Engineer: The target is a putative endonuclease from Bacteroidota: MQKSWVYIITNKNSTVLYTGVTSNLQKRMFEHKSKVNKSFAAKYNCEKLVYLQEFSDVTQAIEYEKKIKAGNRARKEKLVNAQNPDWIDLSKDMILG

The starting nanobody, numbered sequentially along its chain, is: QVQLQESGGGLVQAGGSLRLSCATSTHLGITWVVAWFRQAPGKEREFVAVLRFVLSQTDYANSVKNRFTISRDNAKNTVYLQMNSLKPEDTAVYYCAARRVGSNGLEPSDFDNWGQGTQVTVSS

A model of the two together, with the target as the first chain:
């Protein structure tokens, strides 16, 4: 069964938060950093990966992503702070492409 | 500050196997990187293997590729180095080391948390 991830990315100053879901995180992060698609993330320069949650069931990942997107900024910040309190770009050591 | 402690070293015949353990004093989340280094007598400390906790990505020195495997058990706060097909040139003190995500560097100077080391001796 293929793994899926729900993630949160942000811009340099952490003023905009974007939630996504993917079955190929490395490719998706490459796409965000290259701005190949006209998306909300590209419009606001969201490239910094600050939250990641893995799922073995794509349906559960999609439902979780919807739940996070429906929530306010404070709830997203709580998720980030629990896992990554220094808001480090989790993709900096990641092999992309 | 994270404290690291290695175990599992010893004397083994060429062609044999050993599993090293690196216990961490606290749970290390996805912002962490753990690596194994080794130092043979009269040589500099050199990179062996790395586990990047984000996506569980691994990489290896060419000299150990396909013979050594790095892994972890989150329930035990432990990172392992499985060493198979051991050779006399693998004889060294093995160290585990940890750093946060932020650089892609694999030099000893890139790591700020170190274990005490465990001796591995491979006899011919």
């Amino acid at each position: 069964m293929q793994k899926s991830w729900v993630y949160i990315i942000t811009n340099k100053n952490s003023t905009v938060l974007y939630t996504g879901v993917t079955s190929n995180l490395q490719k998706r992060m490459f796409e965000h950093k290259s701005k190949v698609n006209k998306s909300f993330a590209a419009k606001y320069n969201c490239e910094k990966l600050v939250y990641l949650q893995e799922f073995s069931d794509v349906t559960q990942a999609i439902e979780y992503e919807k739940k996070i997107k429906a929530g306010n900024r404070a709830r997203k910040e709580k998720l980030v702070n629990a896992q990554n309190p220094d808001w480090i770009d989790l993709s900096k050591d990641m092999i992309l492409g | 500050q994270v404290q690291l402690q290695e175990s599992g070293g010893g004397l083994v015949q060429a062609g044999g196997s050993l599993r090293l353990s690196c216990a961490t004093s606290t749970h290390l989340g996805i912002t962490w990187v753990v690596a194994w280094f080794r130092q043979a007598p009269g040589k500099e400390r050199e990179f062996v293997a790395v586990l990047r906790f984000v996506l569980s990505q691994t990489d290896y020195a060419n000299s150990v590729k396909n013979r050594f495997t790095i892994s972890r058990d989150n329930a035990k706060n432990t990172v392992y180095l499985q060493m198979n097909s051991l050779k006399p040139e693998d004889t060294a003190v093995y160290y585990c080391a940890a750093r946060r995500v932020g650089s892609n560097g694999l030099e000893p100077s890139d790591f700020d948390n170190w274990g005490q080391g465990t001796q591995v001796t491979v006899s011919s």

Analyst: Every structure and outcome here comes from computer prediction rather than measurement.

Engineer: In the binder's CDR3, V101 rests against target I88, L90 and D93, while N104 grazes target K92 and D93. Would V101P+N104G strengthen the binder's grip?

Analyst: No, the predicted grip weakens. P101 keeps only target I88, G104 grazes D93, and binder R100 loses its contact with I88. Proline may restrict the loop and cover less surface than valine, though either swap could be responsible.

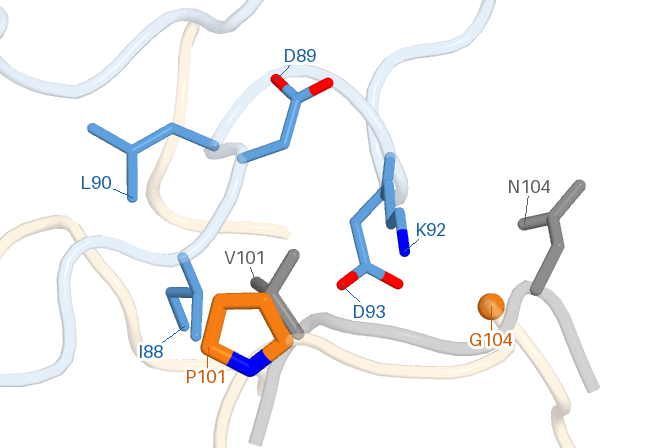
V101P+N104G, with old side chains in gray, new ones in orange, and target residues, including I88, L90 and D93, in blue. Dashes in these pictures mark polar contacts in a single prediction; the text counts only contacts that most of the models share.

Engineer: I30 in CDR1 touches target Q83 and L90, and L55 in CDR2 nestles against target W5, L25, Q26 and M94. What is the impact of I30V+L55R on binding strength?

Analyst: Predicted binding strength decreases. The binder cannot be placed reliably, so its new contacts are unknown. A charged arginine plausibly suits that largely nonpolar patch less well than leucine.

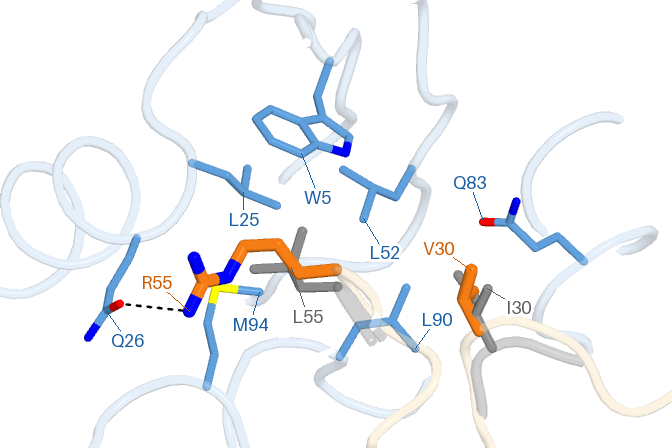
I30V+L55R beside target W5, L25, Q83, L90 and M94.

Engineer: In CDR3, S103 brushes target D93, and N104 brushes target K92 and D93. Does S103G+N104R strengthen binding?

Analyst: No, modelled binding stays about the same. Both new residues hydrogen-bond to target D93 through their backbones, and binder V54 meets target M94, but binder R52 loses its salt bridge to D93. The gains and the loss may cancel.

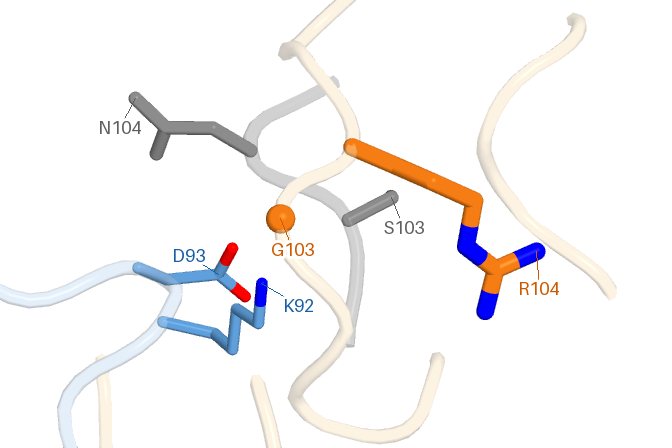
S103G+N104R beside target K92 and D93.

Engineer: G29 in CDR1 has no stable contact, and V54 in CDR2 only skims target L52, L90 and M94. If G29N+V54T were built, would it bind better than the parent sequence?

Analyst: Probably not; they are predicted to be even. N29 hydrogen-bonds to the backbone of target Q83, and T54 skims the same residues as valine. Binder R100 comes away from target I88, perhaps offsetting the new bond.

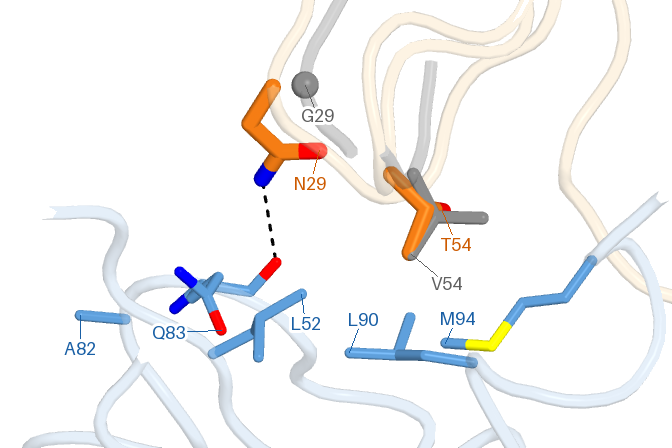
G29N+V54T near target L52, Q83, L90 and M94.

Engineer: R52 in CDR2 lies against target D93, forming a salt bridge and a hydrogen bond to its backbone. V33 in CDR1 grazes D93, and binder N104 grazes target K92 and D93. Might V33K+R52Y+N104I bind more poorly?

Analyst: Yes, poorer binding is expected, and no dependable arrangement emerges. Tyrosine cannot supply arginine's positive charge opposite the aspartate, which may matter, but the three swaps cannot be separated.

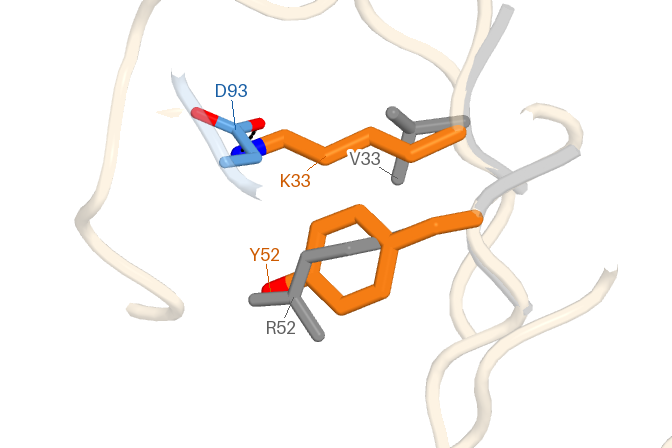
The V33K and R52Y swaps around target D93.

Engineer: Binder G29 still has no stable partner, I30 touches target Q83 and L90, and N104 grazes target K92 and D93. Would G29N+I30V+N104R strengthen the grip?

Analyst: Yes, predicted binding strengthens, and this variant becomes the parent sequence. N29 hydrogen-bonds to the backbone of target Q83, the shorter V30 keeps Q83 but loses L90, and R104 lies against target K92. Added contacts in two loops may explain it. Each swap has also appeared in an even or weaker variant, so none earns the credit alone.

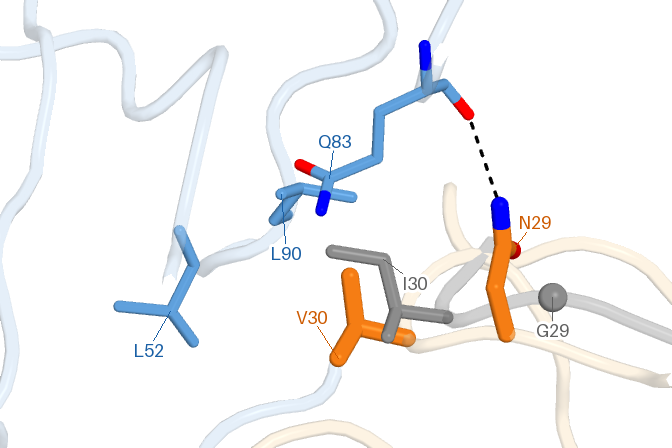
The G29N and I30V swaps beside target L52, Q83 and L90.

Engineer: Binder L55 contacts target W5, L25, Q26 and M94, and the backbone of G102 in CDR3 hydrogen-bonds to target D93. How does L55F+G102Q affect binding strength?

Analyst: Computed binding strength decreases. F55 loses target W5, and Q102 only grazes D93. Binder Q57 also loses its hydrogen bond to the backbone of target I95, and binder R104 leaves target K92. Either larger side chain may unsettle the fit.

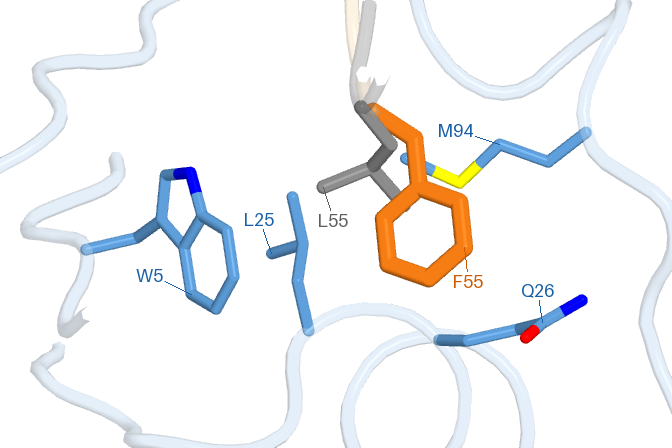
The L55F swap among target W5, L25, Q26 and M94.

Engineer: Binder R52 touches target D93 and bonds to its backbone. Q57 in CDR2 touches target M94 and I95, bonding to the latter's backbone, and binder R104 meets target K92. Does R52H+Q57I+R104E strengthen binding?

Analyst: No, predicted binding gets weaker. H52 touches and hydrogen-bonds to target D93, I57 keeps only M94, and E104 forms a salt bridge with K92. Binder G102 loses its backbone bond to D93. Removing two positive charges and adding a negative one near that aspartate may outweigh the new bridge.

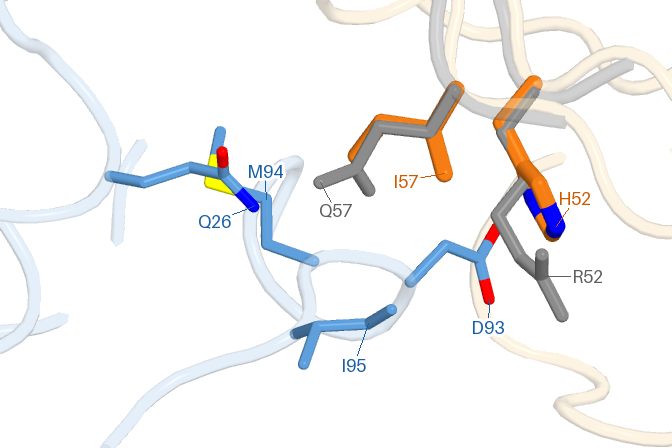
The R52H and Q57I swaps near target D93, M94 and I95.

Engineer: Binder L55 sits against target W5, L25, Q26 and M94, and R100 in CDR3 against target I88. If built, would L55W+R100K beat the parent sequence?

Analyst: Probably not; it is predicted to fall short. W55 retains only target Q26 and M94, and K100 has no stable contact. Binder V30 gains target L52, but binder Q57 loses its bond to target I95, and binder R104 leaves target K92. Tryptophan may be too bulky here, echoing the phenylalanine variant.

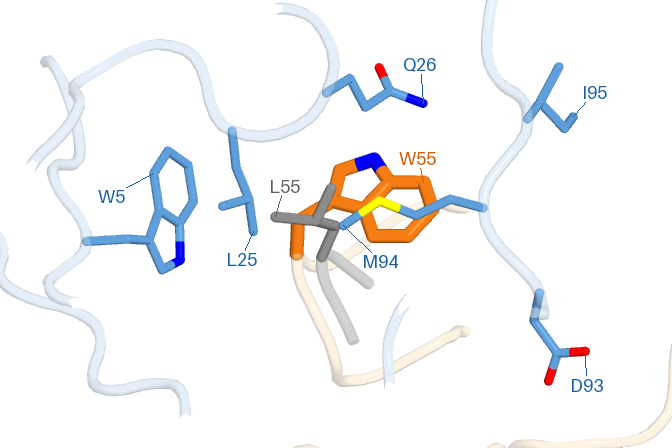
The L55W swap among target W5, L25, Q26 and M94.

Engineer: Binder V33 grazes target D93, and binder R104 rests on target K92. Might V33S+R104E bind more poorly?

Analyst: Yes, poorer binding is expected. S33 hydrogen-bonds to target D93 and E104 still touches K92, but binder R52 and G102 both lose hydrogen bonds to D93. Both variants with E104 fare worse, suggesting that negative charge is unwelcome near this aspartate, though neither isolates it.

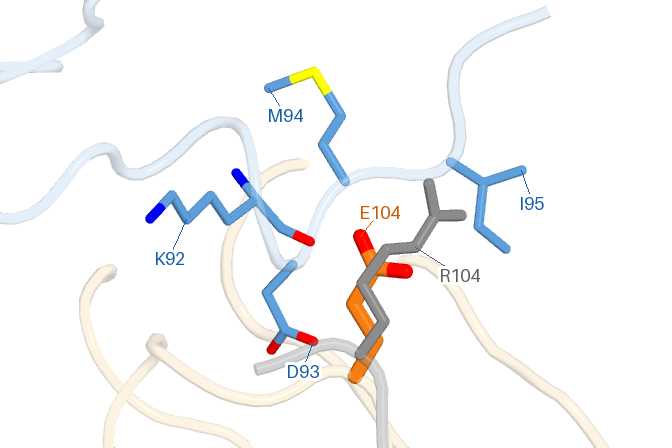
The R104E swap near target K92, D93, M94 and I95.

Engineer: Binder N29 bonds to the backbone of target Q83. Binder G102 bonds through its own backbone to target D93, which S103 brushes. Would N29D+G102F+S103R strengthen the grip?

Analyst: No, the predicted grip is far weaker. No trustworthy placement remains to show why. Replacing a tiny, flexible glycine with phenylalanine may crowd the loop at target D93, although the other swaps could contribute.

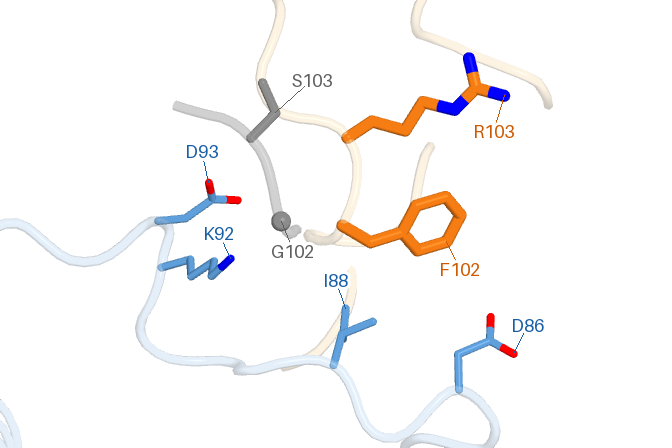
The G102F and S103R swaps near target D86, I88, K92 and D93.

Engineer: Binder N29 bonds to target Q83, V101 covers target I88, L90 and D93, and R104 meets target K92. What does N29G+V101P+R104N do to binding strength?

Analyst: Modelled binding strength drops sharply, and the binder's position becomes uncertain. This undoes two swaps carried into the parent sequence and repeats the proline from an earlier weaker variant. Losing those contacts while constraining CDR3 is a plausible cause.

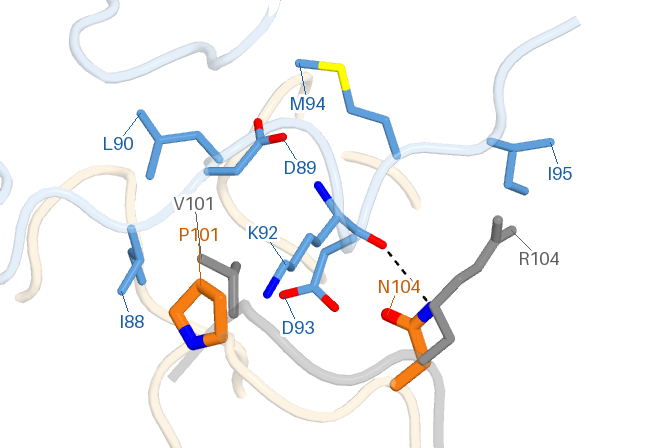
The V101P and R104N swaps beside target I88, L90, K92 and D93.

Engineer: Binder V54 skims target L52, L90 and M94, and the backbone of binder G102 bonds to target D93. Does V54T+G102S strengthen binding?

Analyst: Yes, predicted binding strengthens, and both swaps join the parent sequence. T54 skims the same residues, S102 keeps the backbone bond, and binder R104 loses target K92. Serine seems small enough to fit, but these contacts do not explain the gain.

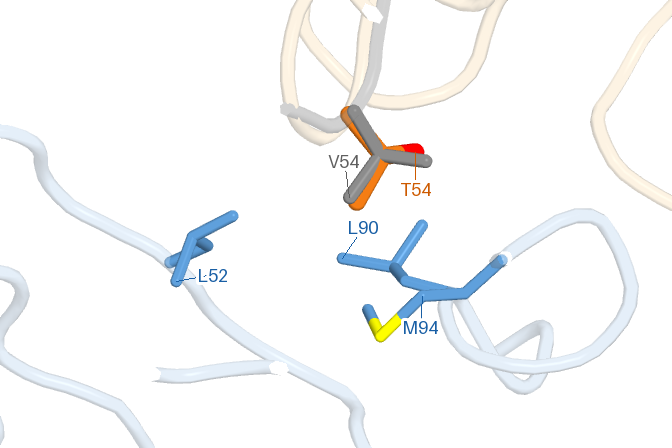
The V54T swap beside target L52, L90 and M94.

Engineer: Binder T54 now skims target L52, L90 and M94, and S102 holds the backbone bond to target D93. Assuming T54I+S102Y were built, would it beat the parent sequence?

Analyst: Probably not; it is predicted to fall far short. I54 settles against all three of those target residues, yet Y102 has no stable contact. Glutamine, phenylalanine and tyrosine at binder position 102 all appear in weaker variants, so bulk there is the likelier problem.

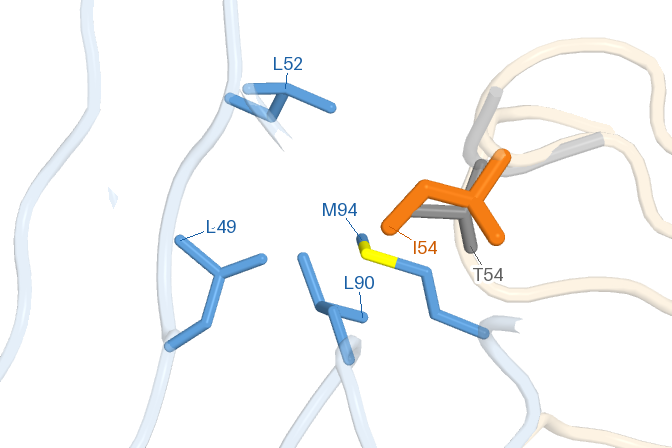
The T54I swap beside target L49, L52, L90 and M94.

Engineer: Binder Q57 touches target I95 and bonds to its backbone, while binder S103 now grazes target K92. Might Q57N+S103G bind more poorly?

Analyst: No; it is expected to bind better, and it becomes the parent sequence. The shorter N57 has no stable contact, G103 bonds through its backbone to target D93, and binder V101 gains target K92. Binder R52 and S102 lose their hydrogen bonds to D93. Glycine may let the loop settle more comfortably, though the contacts alone leave the gain unclear.

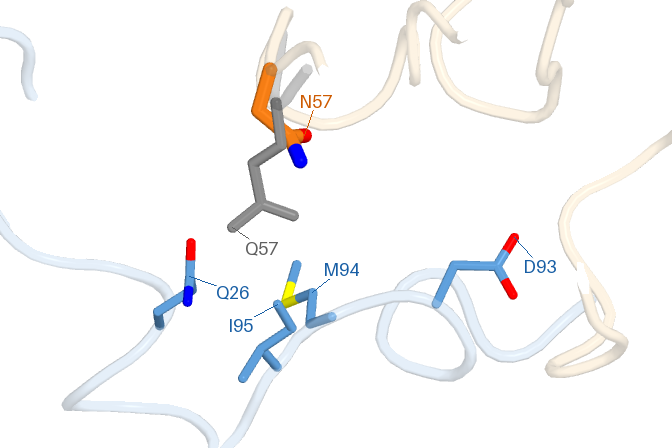
The Q57N swap near target Q26, D93, M94 and I95.

Engineer: In CDR3, R100 rests on target I88, and G105 has no lasting contact. Would R100K+G105R strengthen the grip?

Analyst: Yes, predicted binding strengthens, and both swaps are kept. K100 still touches target I88, and R105 finds no stable partner. Binder V30 gains target L52, and binder R104 gains target D93 and I95. Meanwhile, binder L55 loses target Q26, binder V101 loses target K92, and binder R99 loses its salt bridge to D93. The benefit may be indirect, through a shift in the loops, and neither swap is isolated.

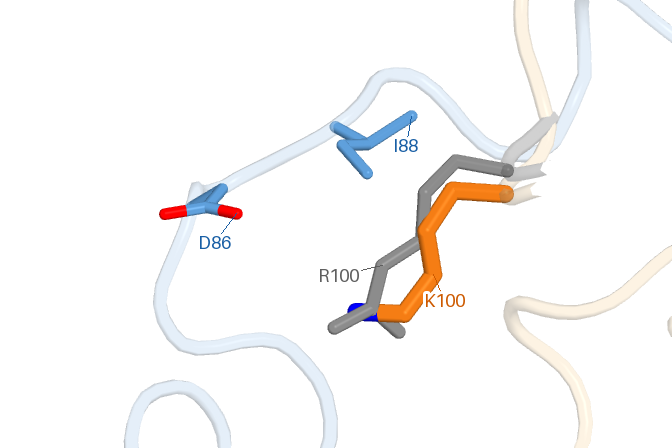
The R100K swap beside target D86 and I88.

Engineer: Which design is best overall?

Analyst: That last variant, which carries G29N+I30V+V54T+Q57N+R100K+G102S+S103G+N104R+G105R. It has a confidently modelled interface and is predicted to bind far better than the starting nanobody: QVQLQESGGGLVQAGGSLRLSCATSTHLNVTWVVAWFRQAPGKEREFVAVLRFTLSNTDYANSVKNRFTISRDNAKNTVYLQMNSLKPEDTAVYYCAARKVSGRRLEPSDFDNWGQGTQVTVSS

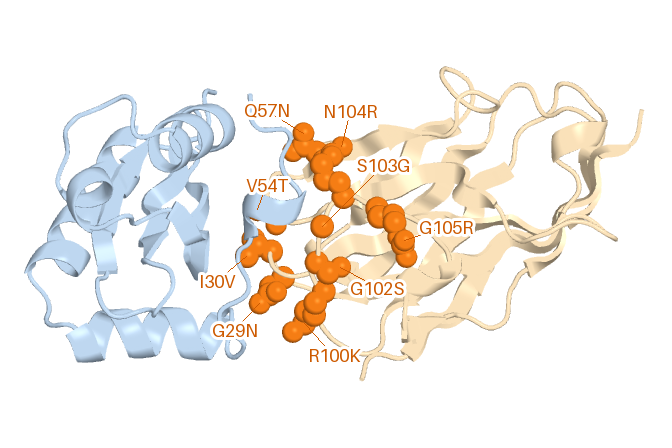
The final complex, with the target in pale blue, the binder in pale orange, and side chains that differ from the start as orange spheres.

Engineer: What does this target want from a binder?

Analyst: The predictions favor positive side chains around target D93, with moderately sized nonpolar ones on the nearby hydrophobic surfaces. Binder R52 forms a salt bridge with D93, while binder R104 bonds to that residue's backbone and touches target I95. Binder L55 fits target W5, L25 and M94. Binder V101 covers target I88, L90 and D93, with neighboring K100 also on I88. In CDR1, polar N29 bonds to the backbone of target Q83, V30 meets target L52 and Q83, and T31 meets target N84 and L90. Small residues, such as serine at binder position 102 and glycine at 103, appear to suit the loop beside D93.

The predictions disfavor variants with aromatic residues or arginine at binder position 55, proline at 101, bulk at 102, glutamate at 104, or tyrosine or histidine at 52. Those swaps always come with others, so each warning is an inference. Extra contacts alone are a poor guide, since variants can gain a salt bridge or closer packing and still lose predicted binding strength.